# Nanobody mutations against a DUF6455 domain-containing protein

The target is a DUF6455 domain-containing protein from Alphaproteobacteria.

Target sequence: MRWIDRLNERAELMGRMMETIGALNAAPHGMLAASELRLAAHRCLNCRQAEECLSWLDTHAGGADAAPDLCPNAALFADWKTRL

Starting nanobody, numbered sequentially along the chain: QVQLVESGGGSVQAGGSLRLSCAASGYTALRVSMAWFRQAPGKGDERVAVILLIFDATNYADSVKGRFTISQDNAKNTVYLQMNSLKPEDTALYYCASASLGSSVKDYDNWGQGTQVTVSS

All structures and binding effects here are computed, and only experiments could confirm them.

## 1. F55Y + D56V

The CDR2 pair F55Y + D56V is predicted to be strongly deleterious. In the starting binder, Phe55 rests against the target's helical residues Leu7, Ala11, Ala41, His42 and Leu45, while Asp56 only grazes Arg38. The mutant has no reliable modelled pose. A tyrosine hydroxyl may be hard to accommodate on this mostly nonpolar patch, but the two mutations cannot be judged separately.

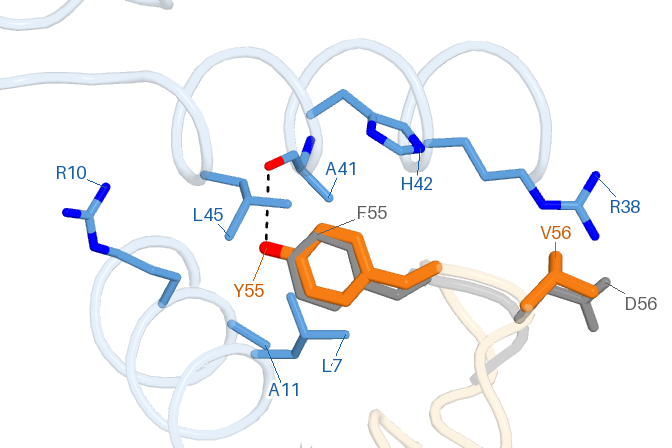
F55Y + D56V near target Leu7, Arg38, Ala41, His42 and Leu45, with old side chains in gray, new ones in orange and target residues in blue. These views use one predicted model apiece and draw its polar contacts as dashes; only those that persist from model to model count as bonds in the text.

## 2. L30M + L101I

With L30M in CDR1 and L101I in CDR3, the design ranks lower than the start. Binder Leu30 packs against target Ala27 and Leu37, whereas methionine keeps only Leu37. Binder Leu101 spans target Gly15, Met18, Leu24 and Leu37, whereas isoleucine keeps only Met18. The binder's Asn77 also loses its hydrogen bond to the target's Met31 backbone. Both replacements are hydrophobic, so shape is the likely problem.

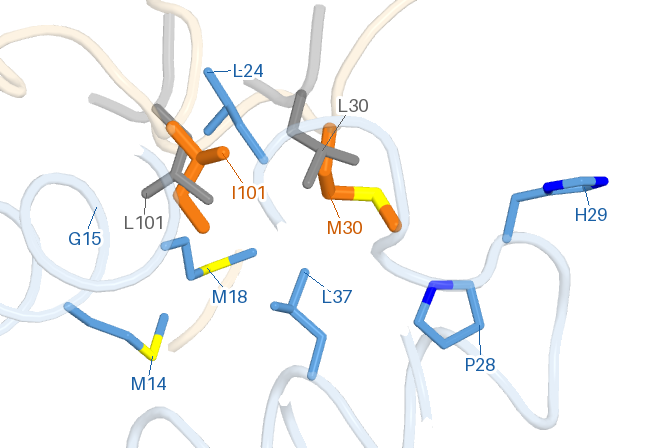
L30M + L101I beside target Gly15, Met18, Leu24 and Leu37.

## 3. K106H

K106H, in CDR3, is computed to be favorable and becomes the running best. The binder's Lys106 has no consistent partner, and histidine makes light contact with target Asn8. Elsewhere, binder Met34 gains packing against target Met31. A compact polar ring may suit this spot better than a flexible, charged chain, though the direct contact is too faint to explain much.

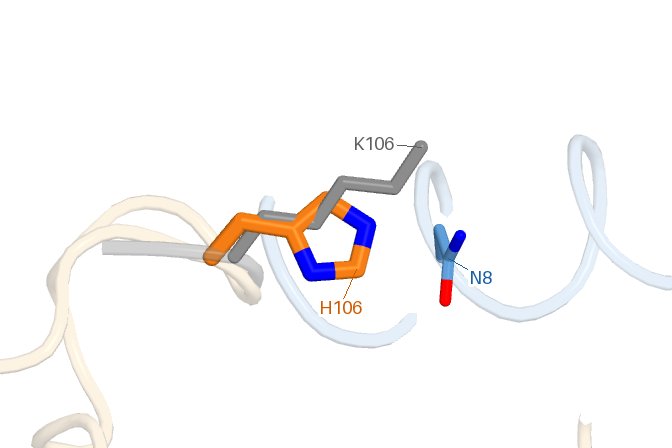
K106H next to target Asn8.

## 4. F55L

F55L is expected to reduce affinity sharply. The binder gives up the ring that lies against target Leu7, Ala11, Ala41, His42 and Leu45, and the complex can no longer be modelled with confidence. Because this mutation stands alone, it suggests that hydrophobicity is not enough here: the patch seems to need phenylalanine's broad, flat surface.

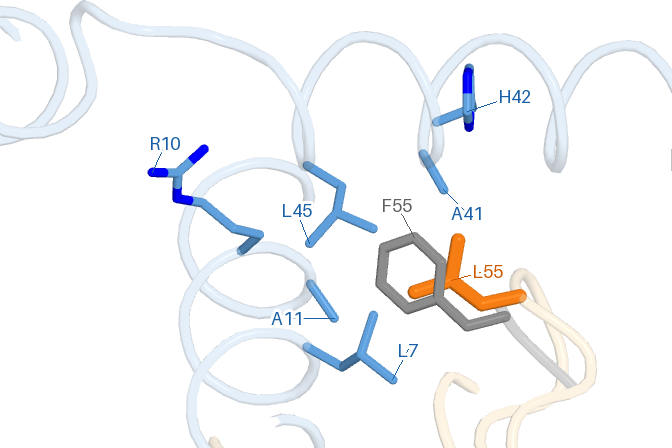
F55L among target Leu7, Ala11, Ala41, His42 and Leu45.

## 5. I54Q + F55E + S104H

Combining I54Q + F55E + S104H gives a design that ranks far lower than the running best. Beforehand, binder Ile54 packs against target Ala11, Leu37 and Ala41, Phe55 covers the neighboring patch, and Ser104 brushes target Glu12. Afterward, no dependable pose emerges. Placing an amide and a charge on a nonpolar surface is a plausible cause, although no single mutation can be blamed.

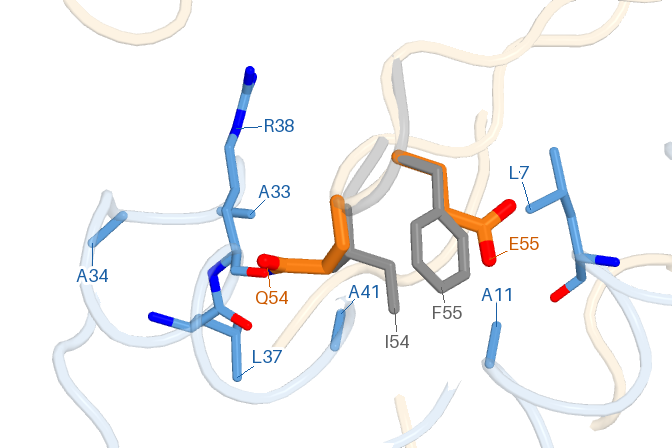
I54Q and F55E, with the variant laid onto the earlier design's pose, near target Leu7, Ala11, Leu37 and Ala41.

## 6. S33N + I54L + S103G

S33N + I54L + S103G, one mutation in each CDR, is expected to enhance affinity, and all three are carried forward. Binder Ser33 has no stable contact, but the longer asparagine hydrogen-bonds to target Asn8. Leu54 keeps target Leu37 and Ala41 while giving up Ala11. Gly103, like the serine before it, only skims target Glu12.

Binder Leu52 also gains packing on target Ile4, while Arg31 and Met34 lose target Met31 and Phe55 loses target Ala11. The new hydrogen bond is an appealing explanation, but this design alone cannot divide the credit.

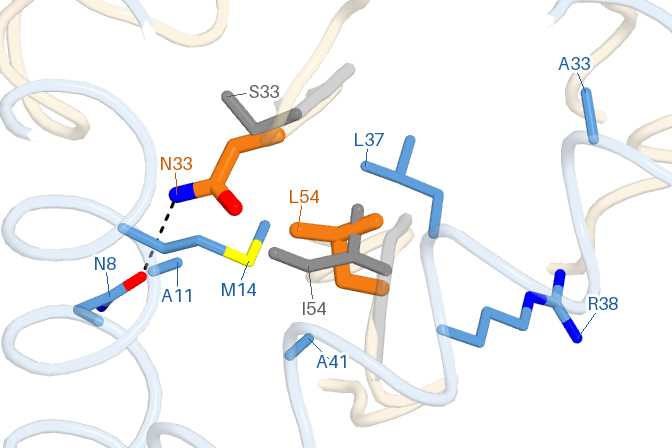
S33N and I54L with target Asn8, Ala11, Leu37 and Ala41.

## 7. S104P

The CDR3 mutation S104P is computed to be unfavorable. Serine and proline both make only marginal contact with target Glu12, so the contacts do not explain the result. Proline removes a hydroxyl and a backbone NH and restricts the loop's shape, any of which could matter beside a carboxylate.

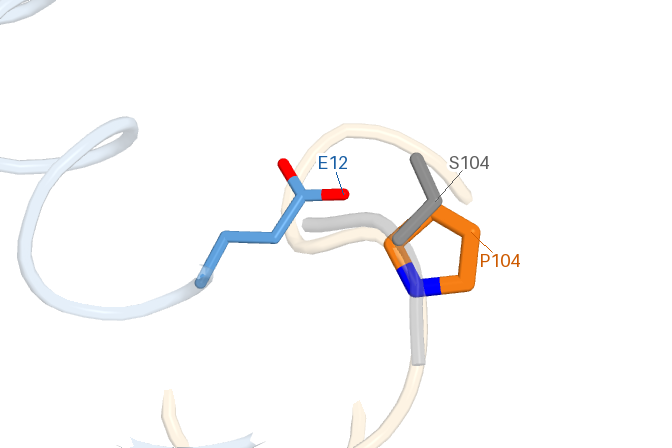
S104P beside target Glu12.

## 8. L53F

The L53F design is expected to be a much weaker binder. In CDR2, Leu53 has only a glancing contact with target Arg38. The mutant forms a hydrogen bond to Arg38 through its backbone, and binder Ala57 gains packing on target Trp3. These gains do not account for the drop. The larger ring finds no packing partner on the target and may instead disturb the loop that carries Leu54 and Phe55.

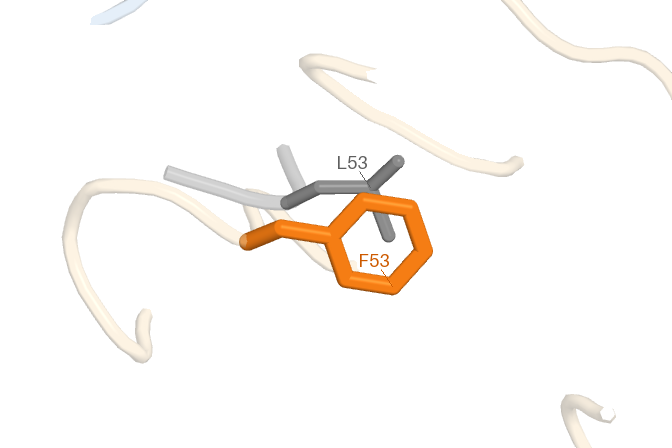
L53F, with no target residue close enough to be drawn.

## 9. L54I

Restoring the original isoleucine with L54I ranks lower, so leucine stays. Binder Leu54 packs against target Leu37 and Ala41, and isoleucine adds Ala11 and Ala33. Binder Leu53 and Asn74 also pick up target Leu32, and Leu101 picks up Leu37.

However, binder Asn33 loses its hydrogen bond to target Asn8, and Leu52 loses target Ile4. Leucine may seat the binder in a way that preserves these interactions, which appear to be worth more than the extra packing.

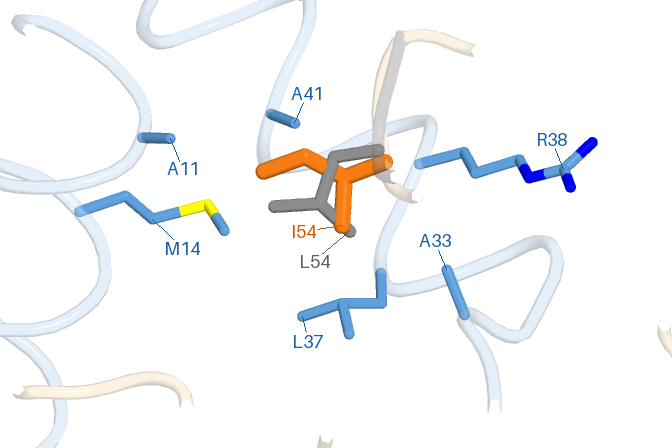
L54I among target Ala11, Ala33, Leu37 and Ala41.

## 10. V32A

V32A, in CDR1, is predicted to be beneficial and joins the running best. Binder Val32 just reaches target Ala11, alanine has no lasting contact, and binder Leu101 loses its packing on target Met14. The contacts offer no reason for the gain. A smaller side chain might relieve crowding around the loop.

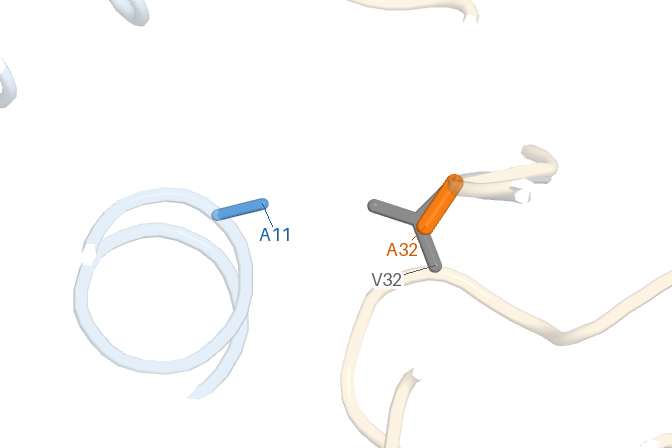
V32A near target Ala11.

## 11. N33L

N33L is computed to be highly unfavorable. The hydrogen bond from binder Asn33 to target Asn8 gives way to a faint contact, and renewed packing of binder Leu101 on target Met14 does not compensate. Leucine is close to asparagine in size but has no polar group, which suggests that the amide pairing is what makes this position valuable.

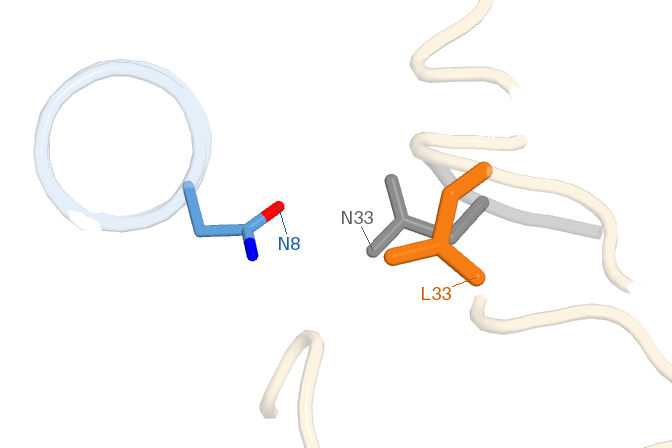
N33L facing target Asn8.

## 12. L101M

L101M is expected to reduce affinity. Binder Leu101 packs against target Gly15, Met18 and Leu24, whereas methionine only brushes these residues, along with Ala11 and Met14. Branched leucine seems to fill this nonpolar site more snugly than a slender, flexible chain, consistent with the packing lost by isoleucine in design 2.

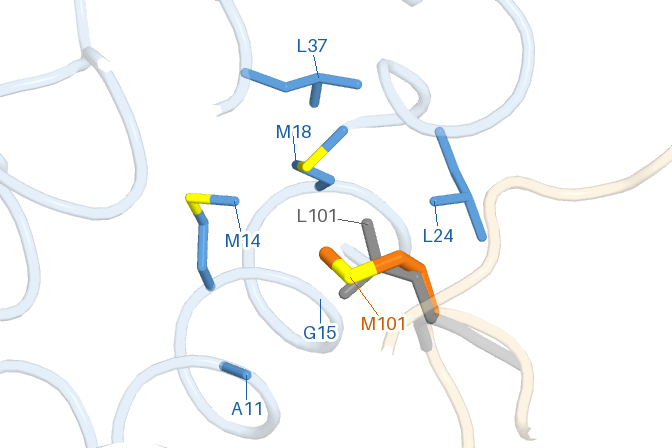
L101M surrounded by target Ala11, Met14, Gly15, Met18 and Leu24.

## 13. F55W + V105T

The design carrying F55W + V105T ranks far lower. Binder Trp55 retains phenylalanine's packing on target Leu7, Ala41, His42 and Leu45 and adds a hydrogen bond to the Leu7 backbone. Binder Thr105 keeps valine's packing on target Asn8 and Glu12 and its backbone hydrogen bond to Glu12, and adds a side-chain bond to that glutamate.

The contacts look richer and so leave the result unexplained. Tryptophan may be too bulky, or burying the threonine hydroxyl may be costly.

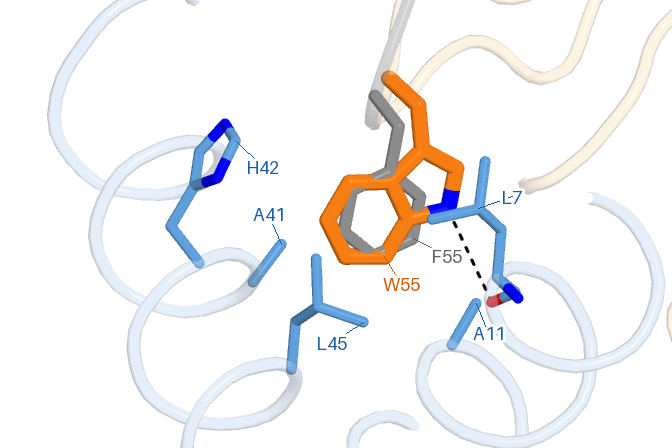
F55W against target Leu7, Ala41, His42 and Leu45.

## 14. N33L + V105Y

N33L + V105Y is predicted to be severely deleterious. Binder Leu33 again forfeits the hydrogen bond to target Asn8. Tyr105 packs on target Ala11 and Glu12 and bonds to the Ala11 backbone, but loses valine's Asn8 packing and backbone bond to Glu12.

Elsewhere, binder Ala57 gains target Trp3, Asn77 packs and hydrogen-bonds with target Met31, and Leu101 loses target Leu24. Since N33L alone ranks far lower, tyrosine offers no rescue, but its own effect is uncertain.

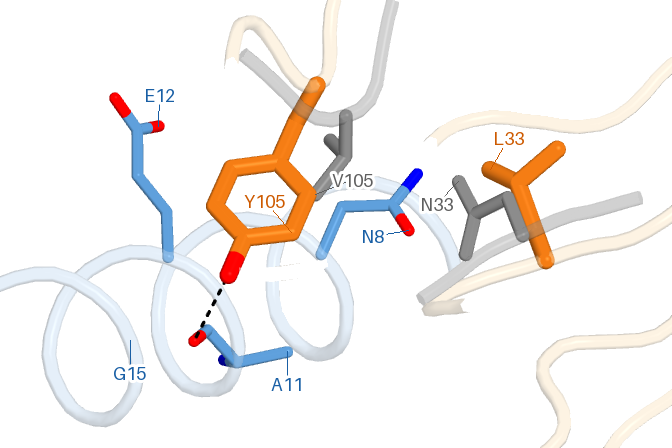
N33L + V105Y with target Asn8, Ala11, Glu12 and Gly15.

## 15. R31I + A99T

R31I + A99T ranks higher and becomes the running best. Binder Arg31 in CDR1 has no persistent contact, whereas isoleucine packs against Leu32 in a target loop. Position 99 in CDR3 makes no steady contact as either alanine or threonine.

Binder Tyr27 now packs on target Asn25 and His29 and hydrogen-bonds to the Asn25 backbone, while Leu101 loses target Leu24. A closer CDR1 fit plausibly drives the gain, but Thr99 could contribute indirectly.

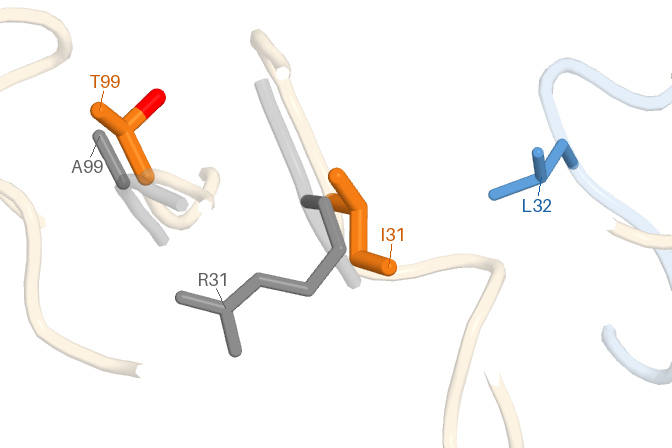
R31I + A99T, shown with target Leu32.

## 16. V105A

V105A is predicted to be neutral, and valine is retained. Like valine, binder Ala105 packs against target Asn8 and Glu12 and forms the backbone hydrogen bond to Glu12. Binder Ser104 loses a hydrogen bond to Glu12, and His106 loses packing on Asn8, at little apparent cost. Position 105 seems to rely more on backbone placement than on valine's extra methyl groups.

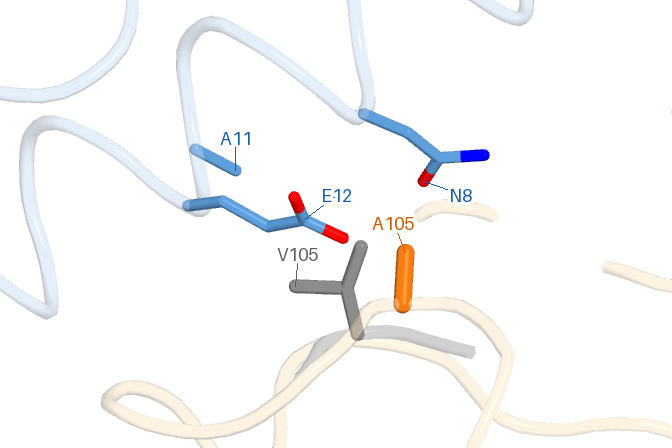
V105A beside target Asn8, Ala11 and Glu12.

## 17. T28I

With T28I in CDR1, the ranking is essentially unchanged, so threonine stays. Isoleucine turns light contacts with the target's Gly30, Met31 and Leu32 into proper packing. Meanwhile, binder Tyr27 loses packing on target Asn25, and framework Asn74 loses hydrogen bonds to the target's Leu32 backbone and Arg38. The gains and losses may simply cancel.

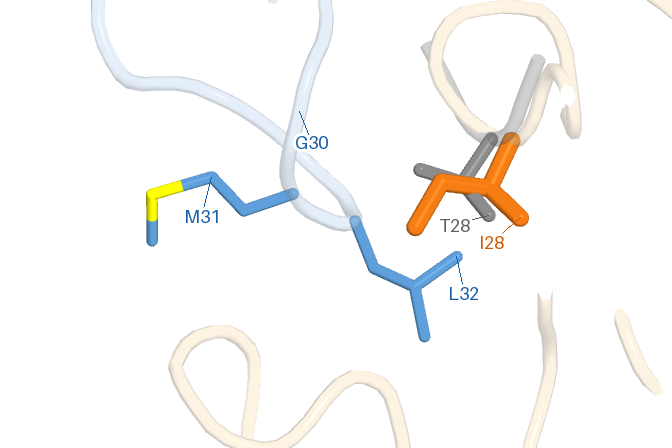
T28I along target Gly30, Met31 and Leu32.

## 18. D56Y

D56Y is expected to leave affinity about the same and is not adopted. Binder Asp56 lies at the fringe of target Arg38, while tyrosine both packs against it and hydrogen-bonds to it. Binder Asn74 loses its own bond to Arg38, so the arginine appears to trade one partner for another.

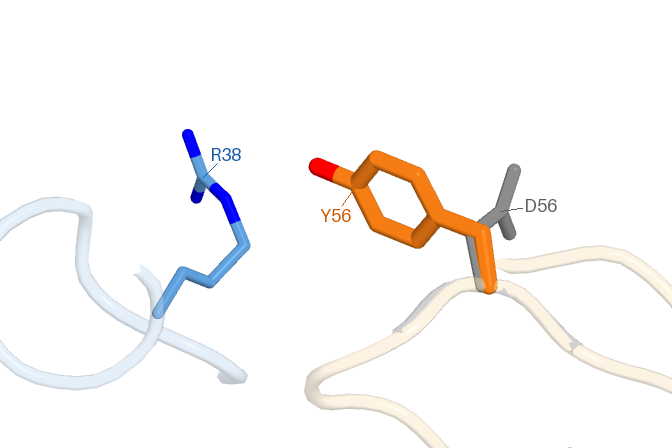
D56Y next to target Arg38.

## The overall best design

Design 15 is the overall best and is expected to be a much stronger binder than the start, with a confidently modelled interface. It carries R31I + V32A + S33N + I54L + A99T + S103G + K106H.

Final sequence: QVQLVESGGGSVQAGGSLRLSCAASGYTALIANMAWFRQAPGKGDERVAVILLLFDATNYADSVKGRFTISQDNAKNTVYLQMNSLKPEDTALYYCASTSLGGSVHDYDNWGQGTQVTVSS

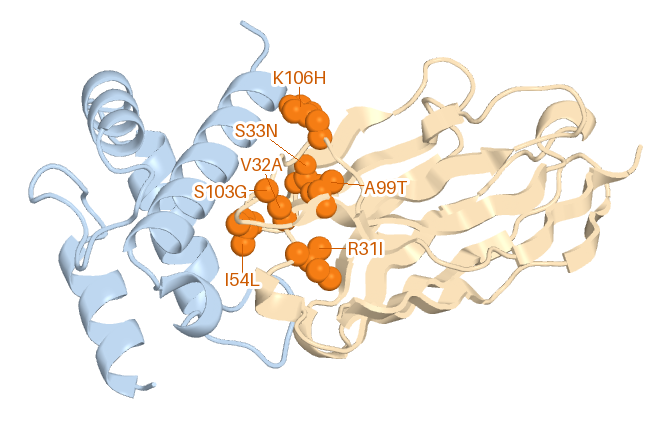
The final complex, with the target in pale blue, the binder in pale orange and side chains that differ from the start as orange spheres.

## What the predictions favor

On the target's helices, the predictions favor hydrophobic side chains of a particular shape. Binder Phe55 covers target Leu7, Ala41, His42 and Leu45, and every design that replaces it ranks far lower, although only leucine is tested alone. Leucine is preferred to isoleucine at binder position 54, against target Leu37 and Ala41, and to methionine at 101, near target Met14, Gly15 and Leu37. Binder Leu52 adds packing on target Ile4, Leu7 and Asn8.

The target's Asn8 and Glu12 call for polar partners. Favored are the amide of binder Asn33 and histidine at 106 beside Asn8, with Ser104 and the backbone of a small residue at 105, valine or alanine, bonding to Glu12.

Along the target's Asn25 to Leu32 stretch, the best model uses binder Tyr27 and Ile31 for packing, supported by backbone-directed hydrogen bonds from framework Asn74 and Asn77. Alanine is preferred to valine at binder position 32, and positions 28 and 56 tolerate the larger residues tried without predicted gain.

The predictions argue against replacing Phe55, losing the amide at 33, or introducing phenylalanine at 53 or proline at 104. Added contacts alone are a poor guide, since several designs gain them and still rank lower.